Editing a nanobody against the CI repressor

The target is the CI repressor from Acetobacteraceae.

Target sequence: MEPSELRKRVGGCKKLAEGIGLRSHSAVLKWKRIPDKHIVAIESAFGIPREELRPDLYERKSEAA

Starting nanobody, numbered sequentially along the chain: QVQLQESGGGLVQAGGSLRLSCAASGSGSKFISWGWYRQAPGKQRELVAAIYLFGTTSYANSVKGRFTISRDNAANTVYLQMNSLKPEDTAVYYCNVGELQDDGSVKDYWGQGTQVTVSS

Backbone model:
């Protein structure tokens, strides 16, 4: 998933930053890809499976939602 | 120091309904996820339902249309409404809460579990 698609899905960069504990939403706008260190918090805060966020890291986890 | 207290389990006939509650107590900080998991004897614990920080929900396919998760932020309580219960829903149900840490990690808290038994 591209960072721009993630921002649309969660309702903008401000909500994304709030959900993962970033003080500045401008850092989110600089992402070239979704950072590994934020995957768990994004999944937990927004309910987006980690396999969808970074399929290059989690392609084998295909269990029921 | 978060503590979770589940309630609402019990014995019910197939087709019946139960409502589970989970109250969080102690000094909490930033909770970002709330969920119910279940574990039947000899099986792995599985996700049943989750509700997330901005109100999005997720359900196991086996419970979609029958179970509804909701929460009351003022009471720090999450609920699972279970309708049209089947014997296959028999399990210990566990409350889970995810707390966002200052370093960006998530700490999971678990309740002790409440037994749900569905007879036919």
């Amino acid at each position: 998933m591209e960072p721009s698609e993630l921002r649309k899905r969660v309702g903008g960069c401000k909500k994304l930053a709030e959900g993962i504990g970033l003080r500045s939403h401008s850092a989110v706008l600089k992402w070239k890809r979704i950072p590994d260190k934020h995957i768990v918090a994004i999944e937990s805060a927004f309910g987006i499976p980690r396999e969808e966020l970074r399929p290059d890291l989690y392609e084998r986890k295909s269990e029921a939602a | 120091q978060v503590q979770l207290q589940e309630s609402g389990g019990g014995l019910v006939q197939a087709g019946g309904s139960l409502r589970l509650s989970c109250a969080a107590s102690g000094s909490g900080s930033k909770f970002i996820s709330w969920g119910w998991y279940r574990q039947a004897p000899g099986k792995q614990r599985e996700l049943v339902a989750a509700i997330y920080l901005f109100g999005t929900t997720s359900y196991a396919n086996s419970v979609k249309g029958r179970f509804t998760i909701s929460r009351d932020n003022a009471a720090n309580t999450v609920y699972l409404q279970m309708n049209s219960l089947k014997p296959e829903d028999t399990a210990v149900y566990y409350c889970n809460v995810g707390e966002l840490q200052d370093d960006g990690s998530v700490k999971d808290y678990w309740g002790q579990g409440t037994q749900v038994t569905v007879s036919s």

Every structure and outcome here was computed, and none comes from a binding measurement.

Round 1 made L100Q in the nanobody's CDR3, where Leu100 rested against target Ile20. The variant scored below the starting design, which remained the running best. It could not be placed reliably on the target, so its contacts were unknown. A polar amide was probably a poor substitute for leucine beside a hydrophobic isoleucine.

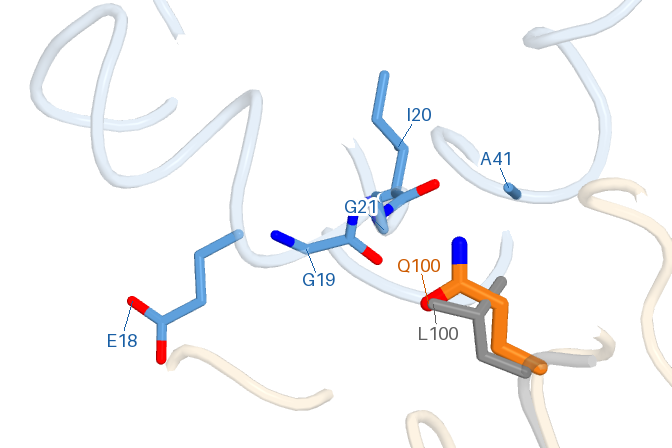
L100Q laid onto the earlier pose near target Ile20, with the old side chain gray, the new one orange and target residues blue. Here and below, any dashes link polar atoms that lie close in one sampled model; the description keeps to bonds found in a majority of the models.

Round 2 combined I32V in CDR1 with L100V. Binder Ile32 touched Ser44 and Ala45 on a target helix, while Leu100 met target Ile20. The pair was predicted to impair binding and gave no dependable pose. Valine is hydrophobic but one carbon smaller, so either position may have lost reach.

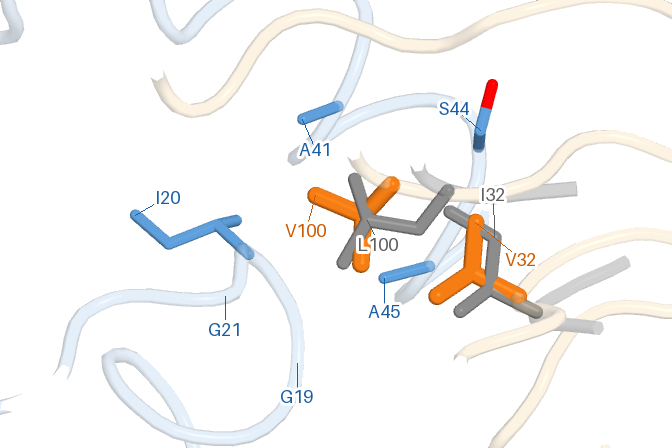
I32V and L100V near target Ile20, Ser44 and Ala45.

Round 3 tried I32P and Y52N. Ile32 lay against target Ser44 and Ala45, and Tyr52 in CDR2 covered target Ala45, Phe46 and Gly47. This variant was predicted to bind more weakly, and its placement was uncertain. Proline may have distorted CDR1, or asparagine may have failed to replace the broad aromatic surface.

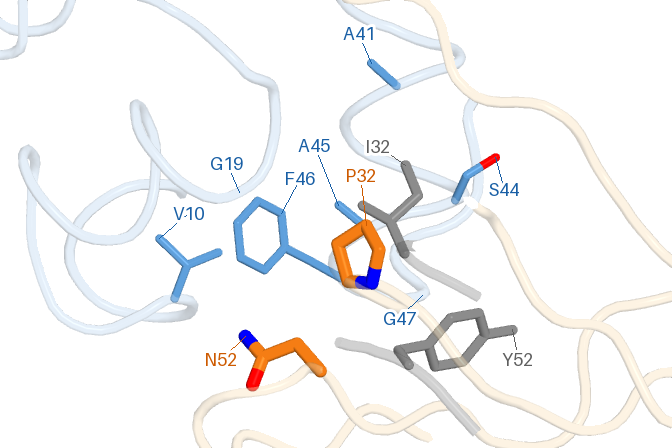
Y52N and I32P beside target Ser44, Ala45, Phe46 and Gly47.

Round 4 brought together I32V, S33K and T56H. Ile32 contacted target Ser44 and Ala45, Ser33 grazed that same serine, and Thr56 had no lasting partner. The set scored below the running best. With no trustworthy pose, the cause stayed open, though a long lysine could have crowded the target helix.

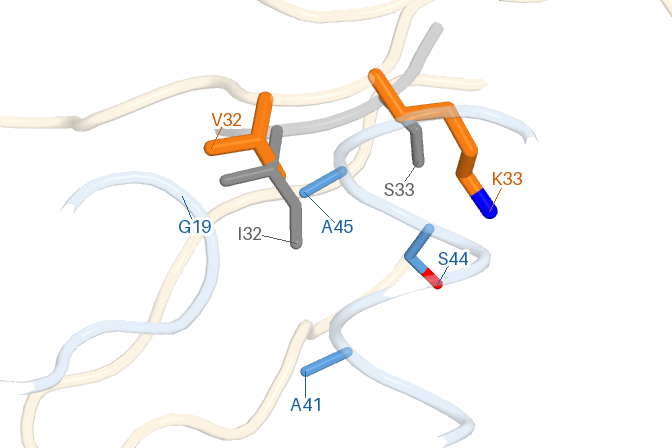
I32V and S33K near target Ala41, Ser44 and Ala45.

Round 5 paired Y52V, at the ring lying over target Ala45, Phe46 and Gly47, with Y59E, at a CDR2 position without regular target contact. Together they were predicted to diminish binding. No clear binding geometry emerged. Valine would likely cover less of the target than tyrosine, although the added charge could also have mattered.

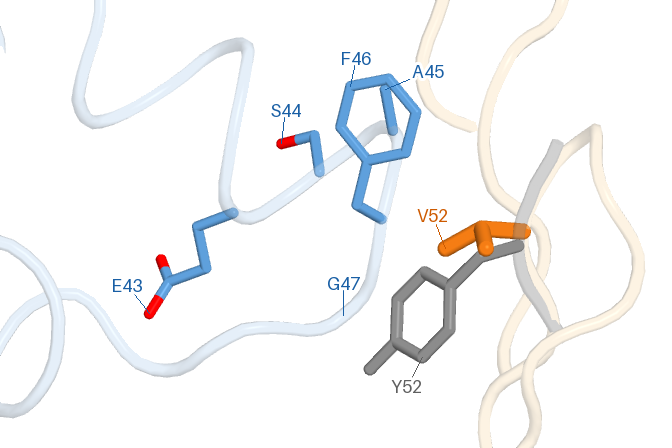
Y52V laid onto the earlier pose beside target Ala45, Phe46 and Gly47.

Round 6 changed that same tyrosine alone, with Y52S. The result scored below the running best and had no settled pose. This time the loss belonged to one edit, suggesting that a small side chain bearing a hydroxyl could not stand in for the tyrosine ring.

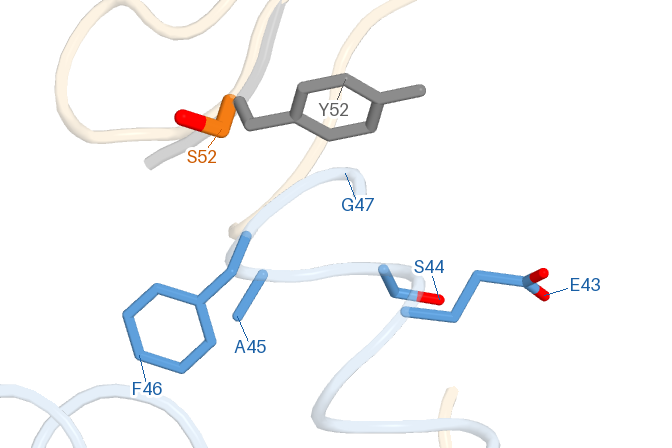
Y52S laid onto the earlier pose along target Glu43 to Gly47.

Round 7 made L53A in CDR2, where the Leu53 backbone was hydrogen bonded to the backbone of target Ala45. The edit was predicted to impair binding, and the complex was poorly defined. Alanine can form the same backbone bond, so the leucine side chain may have helped by shielding that bond or shaping the loop.

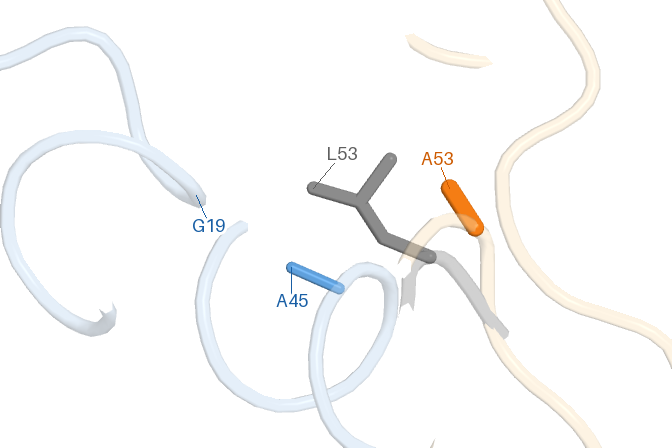
L53A near target Gly19 and Ala45.

Round 8 applied L53Q, T56V and Y59W. Of these CDR2 residues, only Leu53 engaged the target consistently, through its backbone bond to Ala45. The variant was predicted to bind more weakly and could not be positioned with confidence. A polar side chain at 53 was one possible cause among the three.

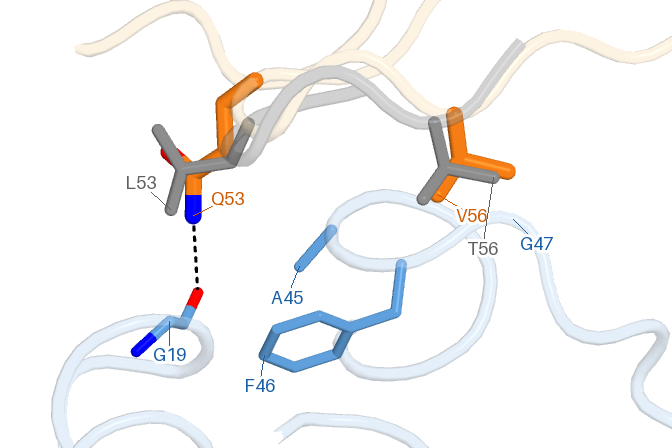
L53Q and T56V near target Gly19, Ala45 and Phe46.

Round 9 tested K30S, L53F and Y59F. Lys30 in CDR1 donated a hydrogen bond to the backbone of target Glu18, Leu53 paired with target Ala45, and Tyr59 had no stable partner. The combination scored below the running best, leaving no reliable contacts to inspect. Serine may have been too short to reach the target, or phenylalanine too bulky at 53.

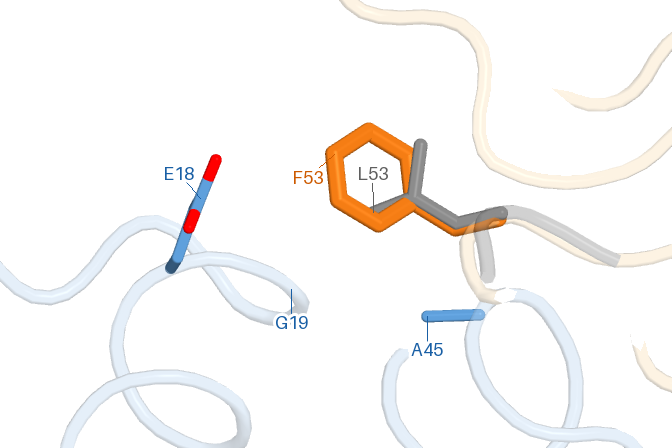
L53F laid onto the earlier pose near target Glu18, Gly19 and Ala45.

Round 10 joined L53I, at the backbone link to target Ala45, with S58A and Y59N, at positions lacking persistent contacts. These edits were predicted to diminish binding, so the starting design was still the running best. The pose was again doubtful. Isoleucine branches close to the backbone and might have strained the loop, but its effect was not isolated.

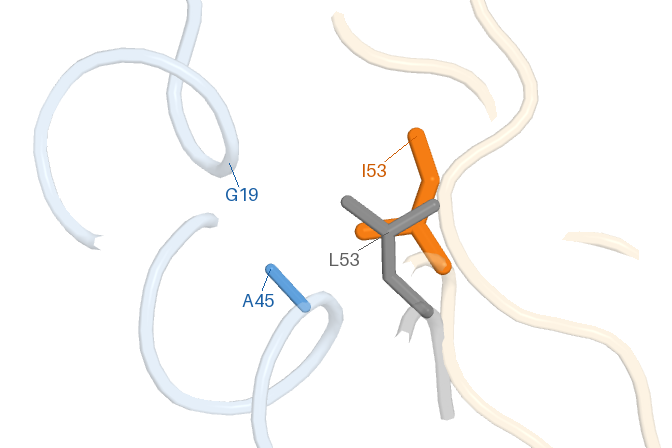
L53I beside target Gly19 and Ala45.

Round 11 made G104F in CDR3, where Gly104 only brushed target Ala41. It was predicted to boost binding and became the running best. Phe104 lay against target Leu22 and His38, and binder Leu53 gained contact with target Gly19. The ring probably covered a patch between a target loop and helix that glycine had left exposed.

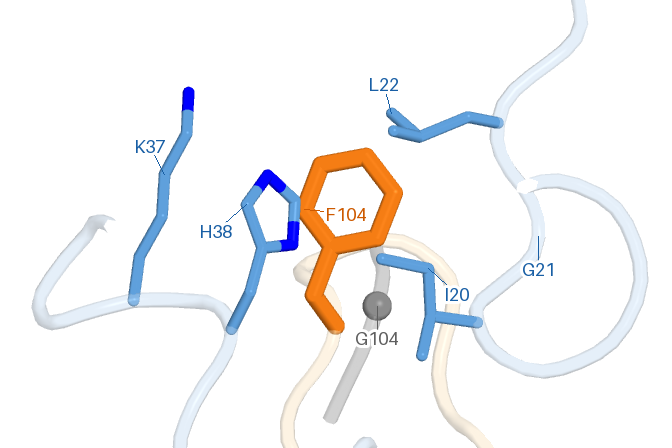
G104F near target Leu22, Lys37 and His38.

Round 12 combined Y52F with the reversion F104G. Tyr52 touched target Ala45, Phe46 and Gly47, and Phe104 touched target Leu22 and His38. The variant scored below the running best and lacked a credible pose, so Phe104 stayed. Losing that ring could account for the result, leaving the value of the tyrosine hydroxyl unresolved.

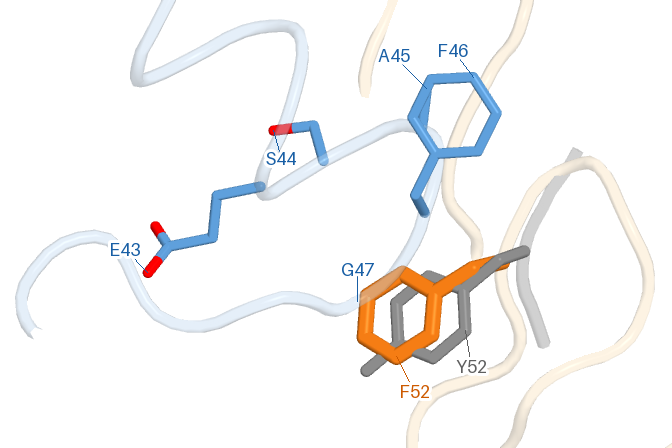
Y52F beside target Ala45, Phe46 and Gly47.

Round 13 tried I32L, at the residue facing target Ser44 and Ala45. This design was predicted to bind more tightly, and the edit was carried forward. Leu32 kept both contacts and added target Ala41, one helical turn away. Moving the branch farther out along the side chain apparently gave a better fit without adding bulk.

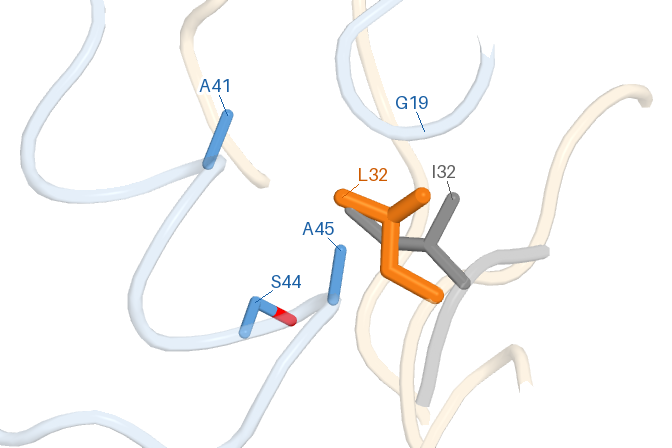
I32L beside target Ala41, Ser44 and Ala45.

Round 14 made K30L, replacing the lysine that bonded to the backbone of target Glu18. The edit was predicted to impair binding and was dropped. Leu30 made only glancing contact with that glutamate. A leucine side chain cannot donate a hydrogen bond, which likely explained the loss.

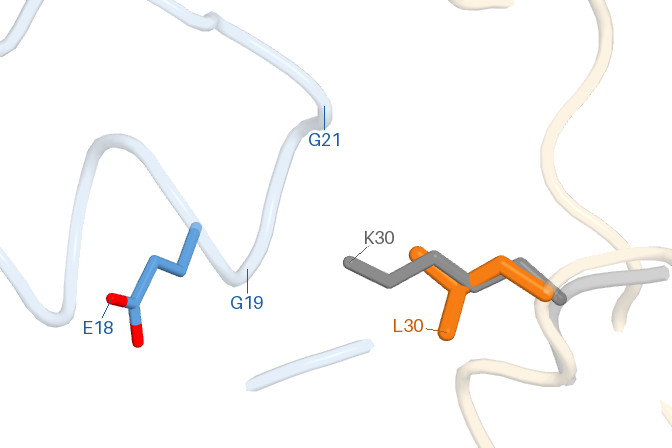
K30L near target Glu18, Gly19 and Gly21.

Round 15 introduced S33D, F54N and L100T. In the running best, Ser33 now hydrogen bonded to target Ser44, Phe54 nestled against target Lys15, Gly19 and Phe46, and Leu100 met target Ile20. The variant scored far below that design and had no convincing pose. Making two hydrophobic contact residues smaller and polar while adding a charge probably cost too much, though the blame could not be divided.

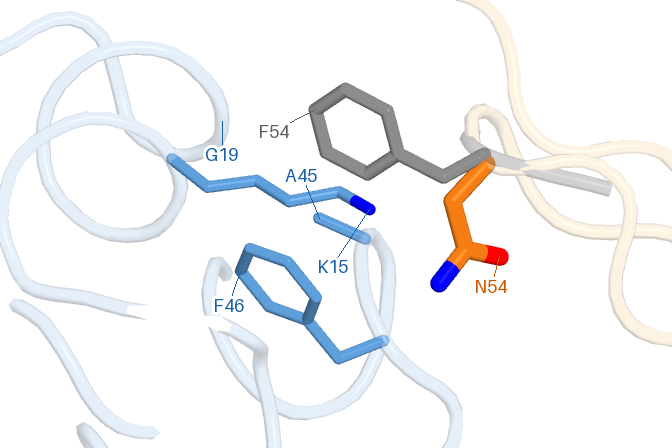
F54N laid onto the earlier pose near target Lys15, Gly19 and Phe46.

Round 16 paired T56N in CDR2 with D108Q in CDR3, where neither old residue held a consistent target contact. The pair was predicted to improve binding, and both edits entered the running best. Asn56 formed a hydrogen bond to the backbone of target Phe46, while Gln108 found no regular partner. The new bond was a plausible explanation, but removing a negative charge may also have contributed.

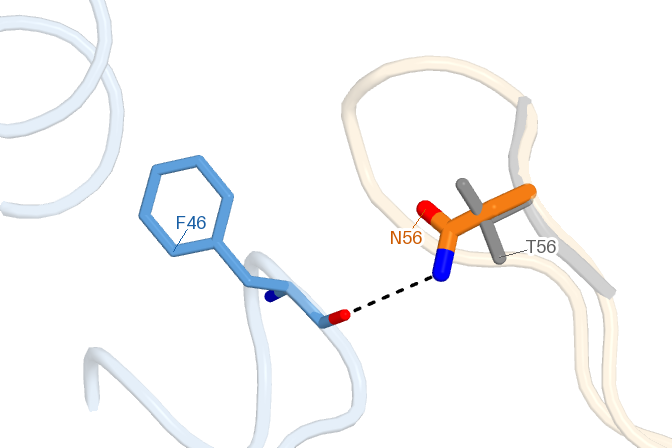
T56N beside target Phe46.

Round 17 changed CDR1 with F31I, S33N and W34M. Ser33 sat against target Ser44, whereas Phe31 and Trp34 made no sustained contact. The variant scored above the running best and replaced it. Asn33 kept the contact and formed a hydrogen bond from its own backbone to that of target Ser44, while Ile31 and Met34 stayed unengaged. Because the bond involved only main-chain atoms, any of the three edits might have helped by repositioning the loop.

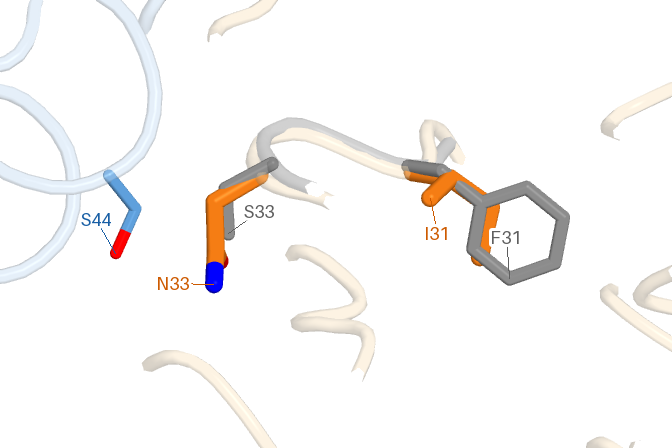
S33N and F31I, with target Ser44.

Round 18 combined L53V and V106S. Leu53 touched target Gly19 and Ala45 besides making its backbone bond, and Val106 in CDR3 leaned on target Val40, Ala41 and Ser44. The variant was predicted to bind more weakly and was not kept. Val53 retained the bond and contact with target Ala45 but lost Gly19, and Ser106 traded packing for a hydrogen bond to target Ser44.

Elsewhere in the binder, Asn33 gained a hydrogen bond to target Ser44 and Tyr52 regained target Ala45. Lys30 touched target Gly19 but lost its bond to Glu18, and Phe104 lost a contact it had acquired with target Lys37. The new interactions seemingly did not repay those given up.

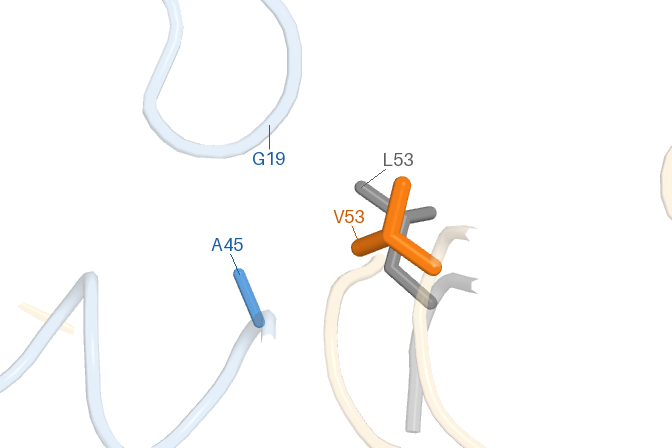
L53V near target Gly19 and Ala45.

The best design overall came from round 17 and carried F31I, I32L, S33N, W34M, T56N, G104F and D108Q. It scored far above the starting design, with a confidently predicted interface.

Final sequence: QVQLQESGGGLVQAGGSLRLSCAASGSGSKILNMGWYRQAPGKQRELVAAIYLFGNTSYANSVKGRFTISRDNAANTVYLQMNSLKPEDTAVYYCNVGELQDDFSVKQYWGQGTQVTVSS

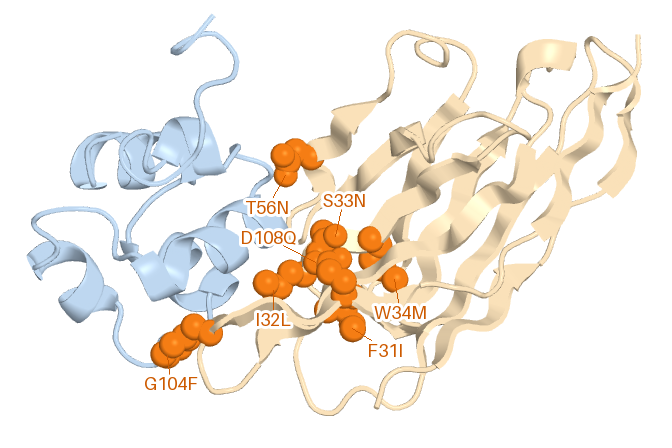
The whole final complex, with the target pale blue, the binder pale orange and side chains that differ from the start as orange spheres.

For this target, the predictions favored well-fitted hydrophobic side chains. Leucine at binder position 32 covered target Ala41, Ser44 and Ala45, and phenylalanine at 104 reached target Leu22, Lys37 and His38. Each helped as a single edit. Around them, the favored design kept Tyr52 over target Ser44, Phe46 and Gly47, Leu53 against target Gly19 and Ala45, and Leu100 on target Ile20. Aromatic Phe54, by target Lys15, Glu18, Gly19 and Phe46, and compact Val106, on target Val40, Ala41 and Ser44, completed the packing, although neither was edited alone.

The favored polar contacts went to the target's backbone. The side chains of binder Lys30 and Asn56 bonded to target Glu18 and Phe46, respectively, and the main chain at binder positions 33 and 53 paired with target Ser44 and Ala45. The predictions argued against a hydrophobic replacement for Lys30 and against making the binder's packing residues smaller or more polar, most clearly at positions 52, 53 and 100.